# Side-chain replacements in a nanobody against a DUF4166 protein

A surface made largely of leucine, valine, proline and aromatic rings offers few polar side chains to pair with, so a binder has to tell it apart from any other greasy patch with little help from charge. That was the problem at this site, a set of strands and loops on a DUF4166 domain-containing protein from Actinomycetota.

Target sequence: MQRSAPRETDAAPQLDGHWAVERRGGLLPPLIGVRKRIAGDRGVTVVGPLPGVPFRVHGLELRYEAPLSGFVDRLVPEVGGFSGRAFFHGFEYGTFALTKLERGERGVRS

Starting nanobody (VHH, 122 residues): QVQLVESGGGMVQPGGSLRLSCAASGFTIGSYAMSWVRRAPGKGPEWVSTITSGLGRIYYADSVKGRFTISRDNAKNTLYLQMNSLKPEDTALYYCARIYEYNGIIFGFEHWGQGTQVTVSS

Modelled complex:
Amino acid sequence: MQRSAPRETDAAPQLDGHWAVERRGGLLPPLIGVRKRIAGDRGVTVVGPLPGVPFRVHGLELRYEAPLSGFVDRLVPEVGGFSGRAFFHGFEYGTFALTKLERGERGVRS
Amino acid sequence: QVQLVESGGGMVQPGGSLRLSCAASGFTIGSYAMSWVRRAPGKGPEWVSTITSGLGRIYYADSVKGRFTISRDNAKNTLYLQMNSLKPEDTALYYCARIYEYNGIIFGFEHWGQGTQVTVSS
Repeated sequence: MQRSAPRETDAAPQLDGHWAVERRGGLLPPLIGVRKRIAGDRGVTVVGPLPGVPFRVHGLELRYEAPLSGFVDRLVPEVGGFSGRAFFHGFEYGTFALTKLERGERGVRS
Repeated sequence: QVQLVESGGGMVQPGGSLRLSCAASGFTIGSYAMSWVRRAPGKGPEWVSTITSGLGRIYYADSVKGRFTISRDNAKNTLYLQMNSLKPEDTALYYCARIYEYNGIIFGFEHWGQGTQVTVSS
């Protein structure tokens, strides 16, 4: 076994990408058109052409910054993407799903 | 100081009606998205209805569509939920919430009031 063998951390950037957000339950209103874009330890939540709402990535947590301090999304891997639990100051208030959007996927499927 | 005070709950028989009120202070209710949410015994929280800021687009959960009507009175700074054709399944503690909206994205709410209890039973 070589020290240069591929490491499990080579699969670590599975959050990187462009994600569709779909509401599943809880107190969340409809999330029509909401997307998350993630690269490394940062990301944004966006809708349409509007400026994104930035967050930091910490493991499987998406931690929003001021003035949205206290909002945290906790992600759990599942087939086809992630499930998400939305928290405010540690209190879960909703659930959603992340499905990865590939380049051109929306146009191909329509 | 932001405050939301819910009222108008009570006991009613199936098929009855109730009108819930949410008096807001410390902010202008029409400048924010506002929601009604509920928590039934033994179940997790459930979103009921939202009215957005400004022109006031309105959304309802499928379970209440056609029976409940959200509205607001900007002059009284008050949010309402008219509940008609009530069913035992509507039994819950009902809260109003100011929804945090930033760059068109809805995150949830900052404040839970104490809520107002609605009980639908024979």

However reasonable they look, the structures and binding effects here were all computed, not measured. Numbering runs sequentially along each chain and follows no antibody scheme. Each mutant was built on the best design so far, the incumbent, and compared with it.

## Mutant 1: G108W

The G108W variant was predicted to bind about as well as the starting design, which had no reliable pose on the target. The new CDR3 tryptophan lay against target F71, F88, F91 and Y93. An indole is a natural partner for such an aromatic cluster, but the contacts brought no clear advantage, and glycine stayed.

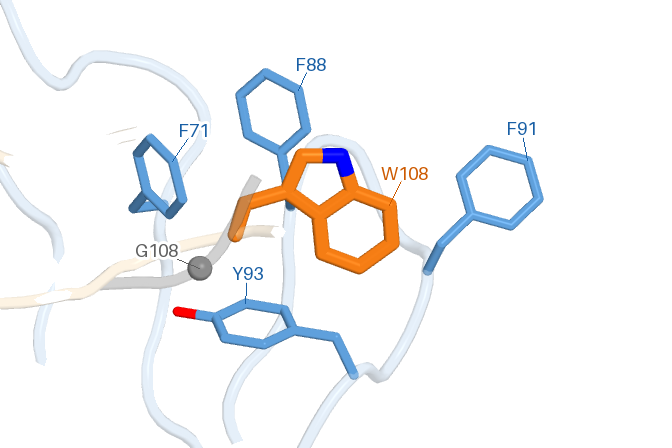
G108W beside target F71, F88, F91 and Y93, with the old side chain in gray, the new one in orange and target residues in blue. These views use one predicted model apiece and draw its polar contacts as dashes; some don't hold up in repeat predictions, and the text doesn't count them.

## Mutant 2: F107Y

It would seem that F107Y lowered the predicted affinity. The binder could not be placed reliably with either ring at this CDR3 position, so contacts could not explain the loss. Burying an extra hydroxyl without a partner was one possible cost. Phenylalanine was retained.

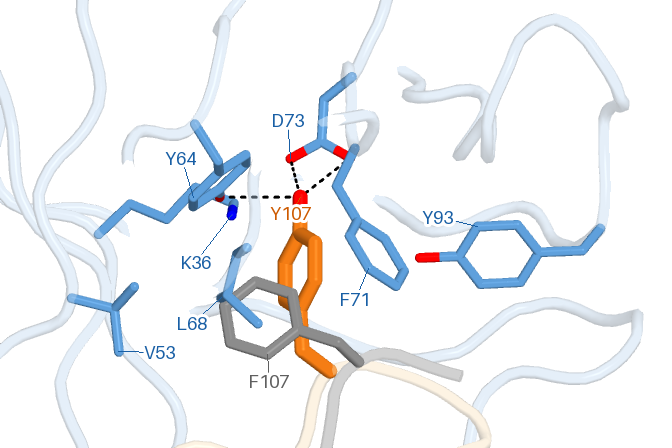
F107Y with nearby target residues, including V53, Y64, L68 and F71.

## Mutant 3: F109P

The computed verdict on F109P was greatly improved binding. Where the starting design had lacked a dependable pose, the CDR3 proline now rested against target L27 and Y93. Proline restricts the backbone while presenting a compact nonpolar ring, so it may have both shaped the loop and fitted this spot. This mutant became the incumbent.

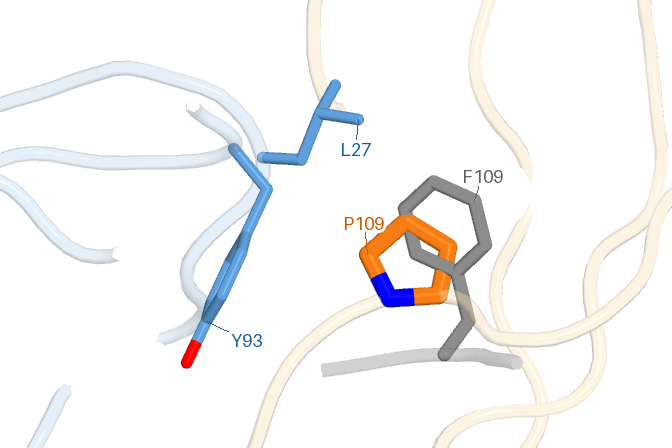
F109P with target L27 and Y93.

## Mutant 4: Y102R

Given Y102R, the variant was expected to roughly equal the incumbent. Arginine met target V53, P67 and L68 just as the CDR3 tyrosine had, presumably using its methylenes in place of the ring. Next door, binder N103 gained contact with target V53 but lost its hydrogen bond to the backbone of target G52. The replacement was not adopted.

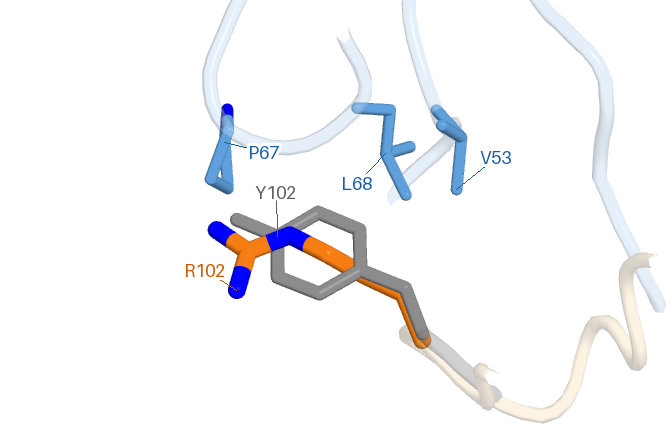
Y102R with target V53, P67 and L68.

## Mutant 5: N103Y

N103Y yielded a binder modelled to grip about as firmly as the incumbent. The CDR3 asparagine had touched target G52 and hydrogen-bonded to its backbone, whereas tyrosine leaned on target P51 and V53. Nonpolar contact apparently made up for the lost polar one, and asparagine stayed.

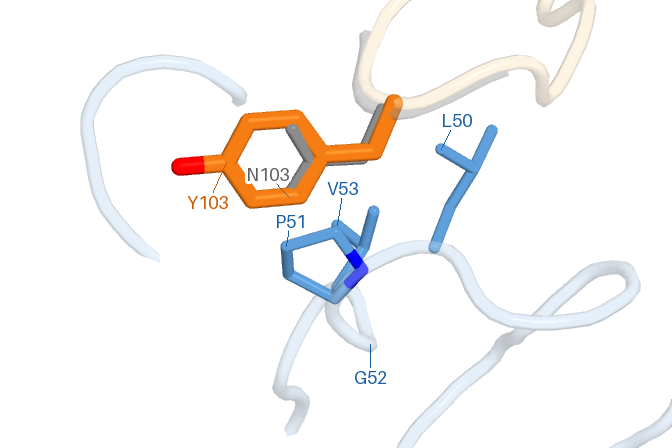
N103Y with target L50, P51, G52 and V53.

## Mutant 6: G108P and P109F

The G108P and P109F variant was predicted to bind far worse. Binder G108 had grazed target F71 and Y93, and P109 had sat against target L27 and Y93; afterwards there was no trustworthy pose. Undoing F109P could have been enough to cause this, so the effect of G108P remained unknown. Moving the proline one place earlier evidently did not preserve its benefit, and both replacements were dropped.

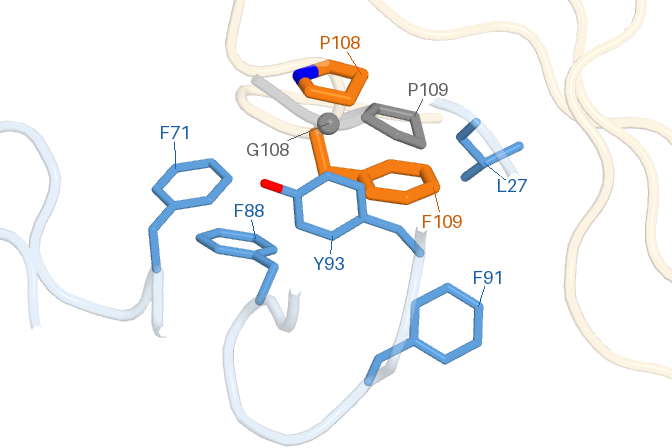
G108P and P109F with target L27, F71, F88, F91 and Y93.

## Mutant 7: P109E

P109E appeared to leave the computed affinity lower. Glutamate still reached target L27 but lost Y93, and binder N103 no longer hydrogen-bonded to the target G52 backbone. A flexible, charged residue probably suited this nonpolar spot less well and may have loosened the loop. Proline was kept.

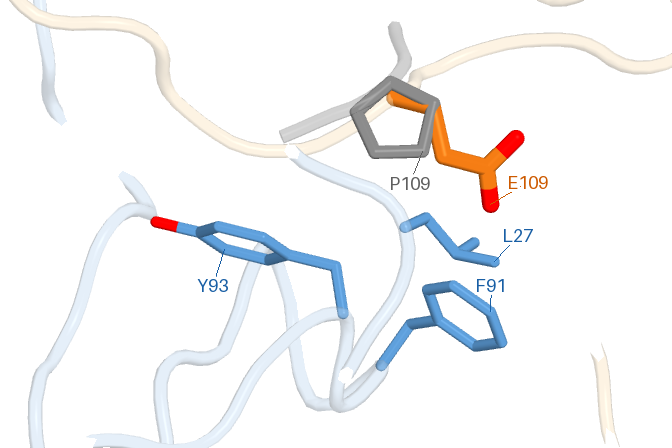
P109E with target L27, F91 and Y93.

## Mutant 8: T52S and I99V

For T52S with I99V, the predicted verdict was improved binding. Neither binder position, in CDR2 and CDR3 respectively, had lasting contact with the target before or after, but binder Y100 gained contact with target F88. Each replacement removed a methyl group, which might have let the loops settle differently. Neither was tested alone, and the pair entered the incumbent together.

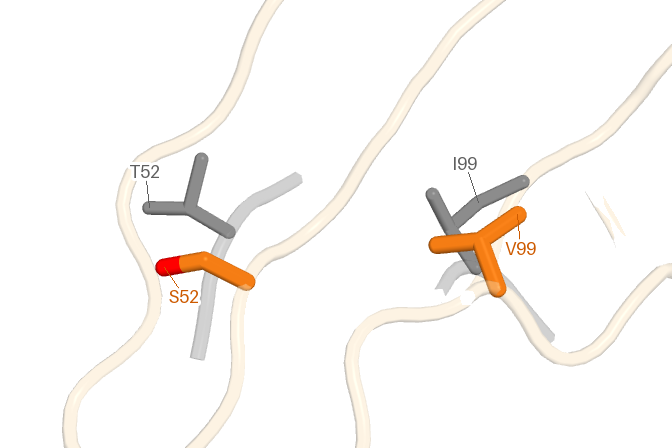
T52S and I99V, with no target residue near enough to be drawn.

## Mutant 9: R57I

With R57I, the variant was expected to bind about on a par with the incumbent. Neither arginine nor isoleucine engaged the target consistently from this CDR2 position, which probably explained why removing a charge mattered so little. Arginine remained.

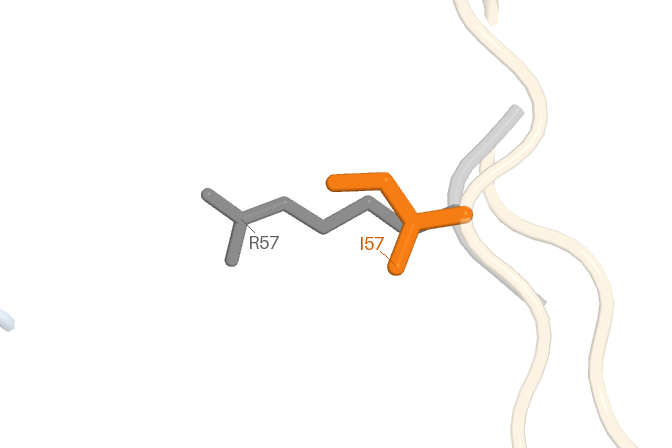
R57I, with no target residue within drawing range.

## Mutant 10: I105M

I105M gave a binder predicted to hold the target less firmly. The CDR3 isoleucine had nestled among target V34, T45, V46, V47 and V53, and methionine kept all but V34. Binder Y100 also lost target F88, while binder N103 lost its contact with target P51 and its hydrogen bond to the G52 backbone. Both side chains are hydrophobic, so the branched shape of isoleucine was the likely advantage. It was retained.

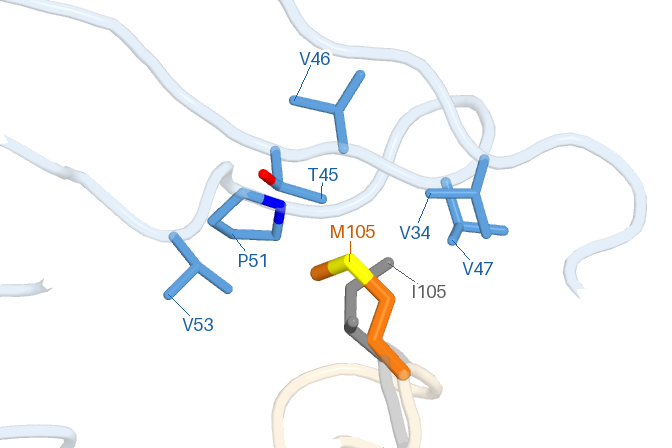
I105M with target V34, T45, V46, V47, P51 and V53.

## Mutant 11: I106L

The I106L variant bound better, according to the prediction. Both isomers lay against target P29 from CDR3, so the contacts did not explain the gain. Moving the branch away from the backbone may have eased the fit against the proline ring. Leucine was carried forward.

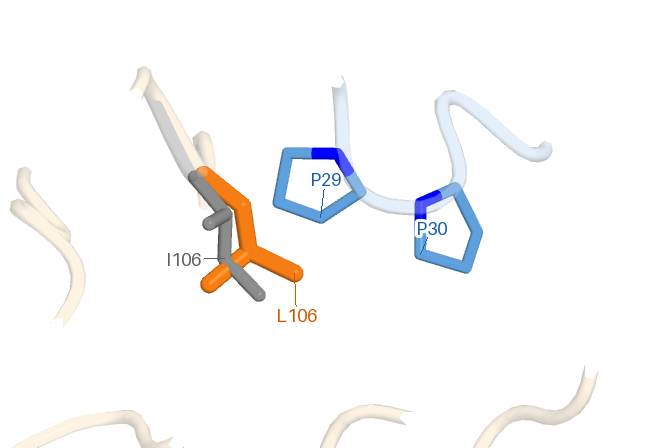
I106L with target P29 and P30.

## Mutant 12: G54R, L55S and Y102R

Together, G54R, L55S and Y102R seemed to raise the modelled affinity. The CDR2 positions, 54 and 55, made no persistent target contact in either form, and R102 kept the tyrosine's partners, target V53, P67 and L68. Target V53 now met binder N103 instead of I105, and binder E110 gained contact with target F88.

Y102R alone had been about neutral in an earlier background, so the gain could have come from the CDR2 replacements or from the combination. All three joined the incumbent.

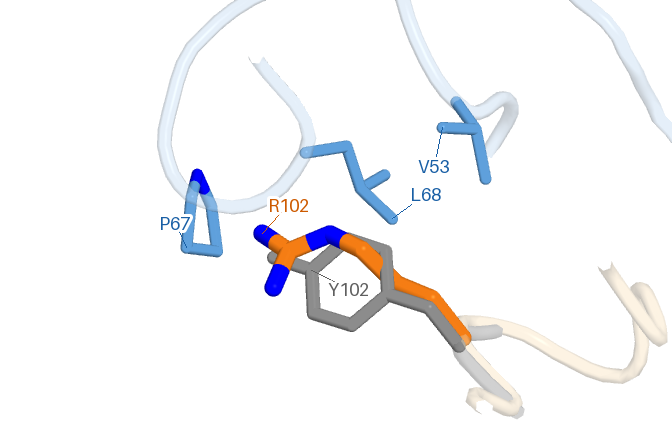
Y102R with target residues V53, P67 and L68.

## Mutant 13: S31N

The verdict on S31N was essentially unchanged predicted binding. The CDR1 serine had no stable partner on the target, and the longer amide found none either. Serine stayed.

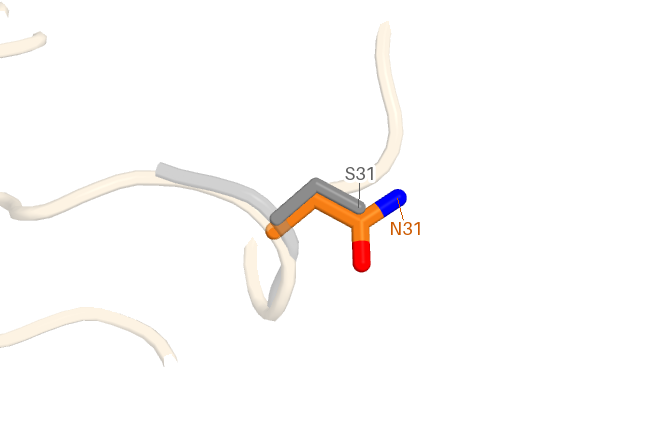
S31N, with no target residue close enough to show.

## Mutant 14: Y100V, L106K and F107W

Given Y100V, L106K and F107W, the variant was expected to fall far short of the incumbent. Within CDR3, valine kept target F71 but lost the tyrosine's contact with L68, and lysine took leucine's place against target P29. Tryptophan kept the phenylalanine's partners, target V53, Y64, L68 and F71, and added T45. Binder N103 stopped packing against target P51.

Reduced coverage, a charge on a nonpolar surface and crowding by the larger ring were all plausible costs, but they could not be separated. None of the three was kept.

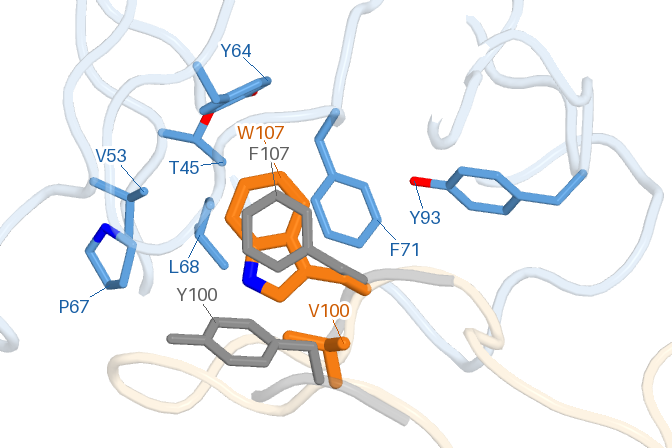
F107W and Y100V with target T45, V53, Y64, P67, L68, F71 and Y93.

## Mutant 15: S35L and P109L

S35L with P109L produced a binder with a much weaker computed grip. In CDR1, serine had brushed target P29, and leucine brushed target L27 instead. Binder L109 kept target L27 but lost Y93, as glutamate had. That suggested hydrophobicity alone could not stand in for proline, although the extra bulk at position 35 may also have hurt. Both were discarded.

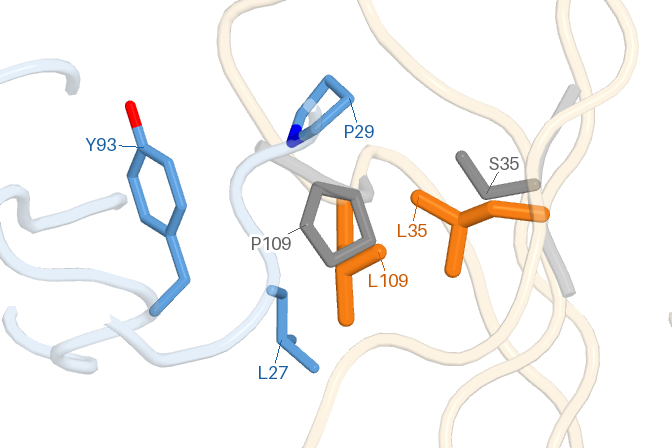
P109L and S35L with target L27, P29 and Y93.

## Mutant 16: G104S and L106I

The G104S and L106I variant was predicted to bind worse. Serine, like the CDR3 glycine, only skimmed target V47 and L50, and isoleucine still met target P29. Binder W47 gained target L28, while binder I105 lost target V34. Reversing the favorable I106L might have accounted for the decline, so serine could not be blamed separately. The incumbent stood.

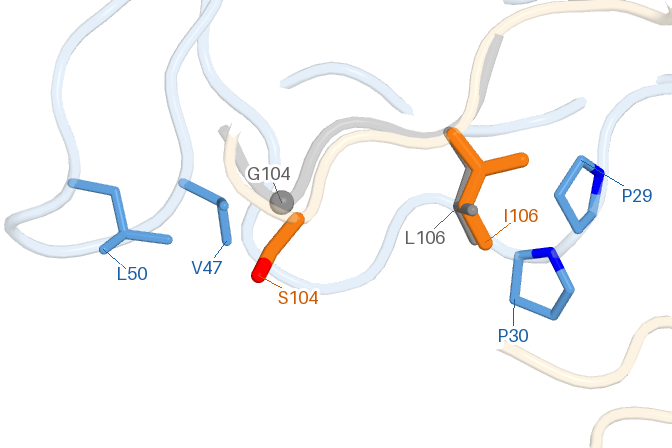
L106I and G104S with target P29, P30, V47 and L50.

## Mutant 17: I29V

It would seem that I29V left the predicted affinity about where it was. This CDR1 position made no sustained target contact with either side chain, so the missing methyl group probably cost the interface little. Isoleucine was kept.

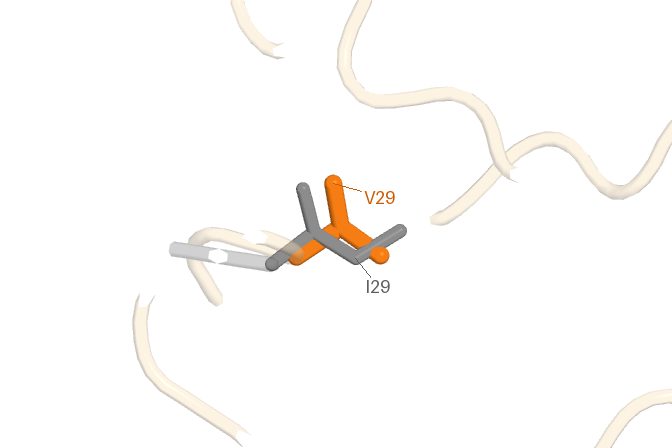
I29V, with no target residue near enough to appear.

## Mutant 18: Y59F

The modelled verdict on Y59F was little change in binding. Both rings rested on target P30 from CDR2, suggesting that the aromatic face made the contact and the hydroxyl was dispensable. Tyrosine remained.

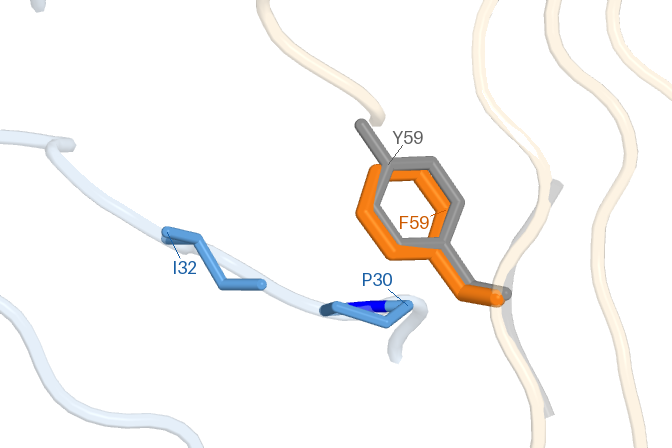
Y59F with target P30 and I32.

## Mutant 19: N103P and I105V

With N103P and I105V, the variant was expected to trail the incumbent by a wide margin. Asparagine had contacted target P51 and V53 and, in this background, hydrogen-bonded to the P51 backbone. Proline, which cannot donate a hydrogen bond, merely grazed target L50. Valine at 105 kept target T45 and picked up V53, but lost V34, V46 and V47. Either replacement could have driven the drop, and neither was adopted.

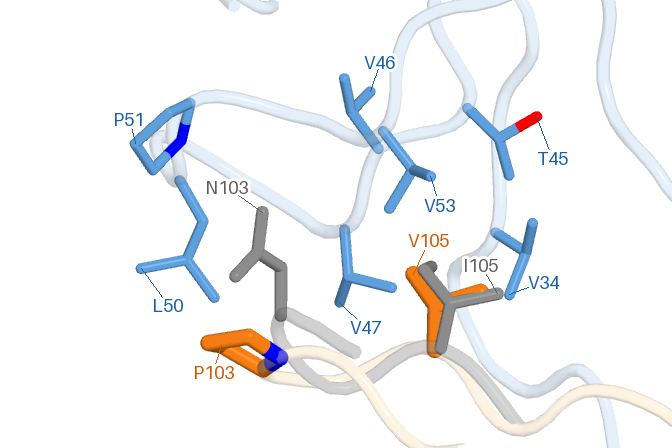
I105V and N103P with target V34, T45, V46, V47, L50, P51 and V53.

## The resulting design

The best design was mutant 12, which carried T52S, G54R, L55S, I99V, Y102R, I106L and F109P. It was predicted to bind far better than the start, with a confidently modelled interface.

Final sequence: QVQLVESGGGMVQPGGSLRLSCAASGFTIGSYAMSWVRRAPGKGPEWVSTISSRSGRIYYADSVKGRFTISRDNAKNTLYLQMNSLKPEDTALYYCARVYERNGILFGPEHWGQGTQVTVSS

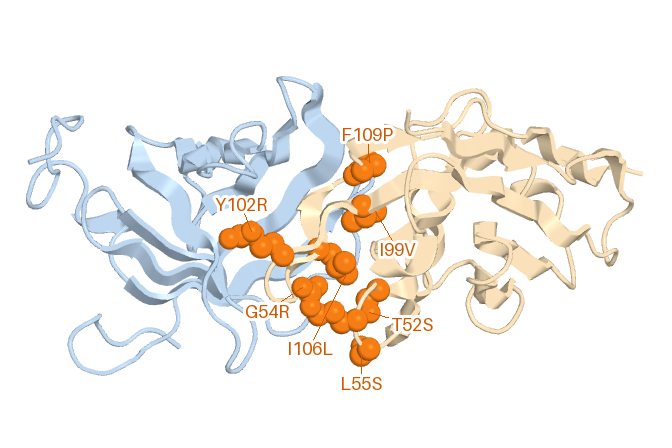
The whole final complex, with the target in pale blue, the binder in pale orange and side chains that differ from the start as orange spheres.

## What this target wants from a binder

The predictions favored a largely nonpolar CDR3 of the proper shape. The clearest preferences were proline at 109 against target L27 and Y93, leucine at 106 on target P29, and isoleucine at 105 against target V34 and T45 to V47. Binder Y100 and F107 laid aromatic rings on target L68 and F71. Hydrogen bonds ran from binder N103 to the target P51 backbone, and from the binder G108 backbone to target Y93.

The framework contributed too, though it was never varied. Binder V37, P45 and W47 gathered around target L27, W47 made a backbone hydrogen bond with target G26, and binder W112 met target F91. Elsewhere the binder had some latitude: tyrosine or arginine at 102, asparagine or tyrosine at 103, and tyrosine or phenylalanine at 59 fared about alike.

The predictions argued against replacing the proline at 109, adding a hydroxyl at 107, or using methionine at 105. They also disfavored the combinations that put lysine at 106 or proline at 103, without isolating either. On this greasy surface, they favored matching each side chain's shape to its patch over treating hydrophobic residues as interchangeable.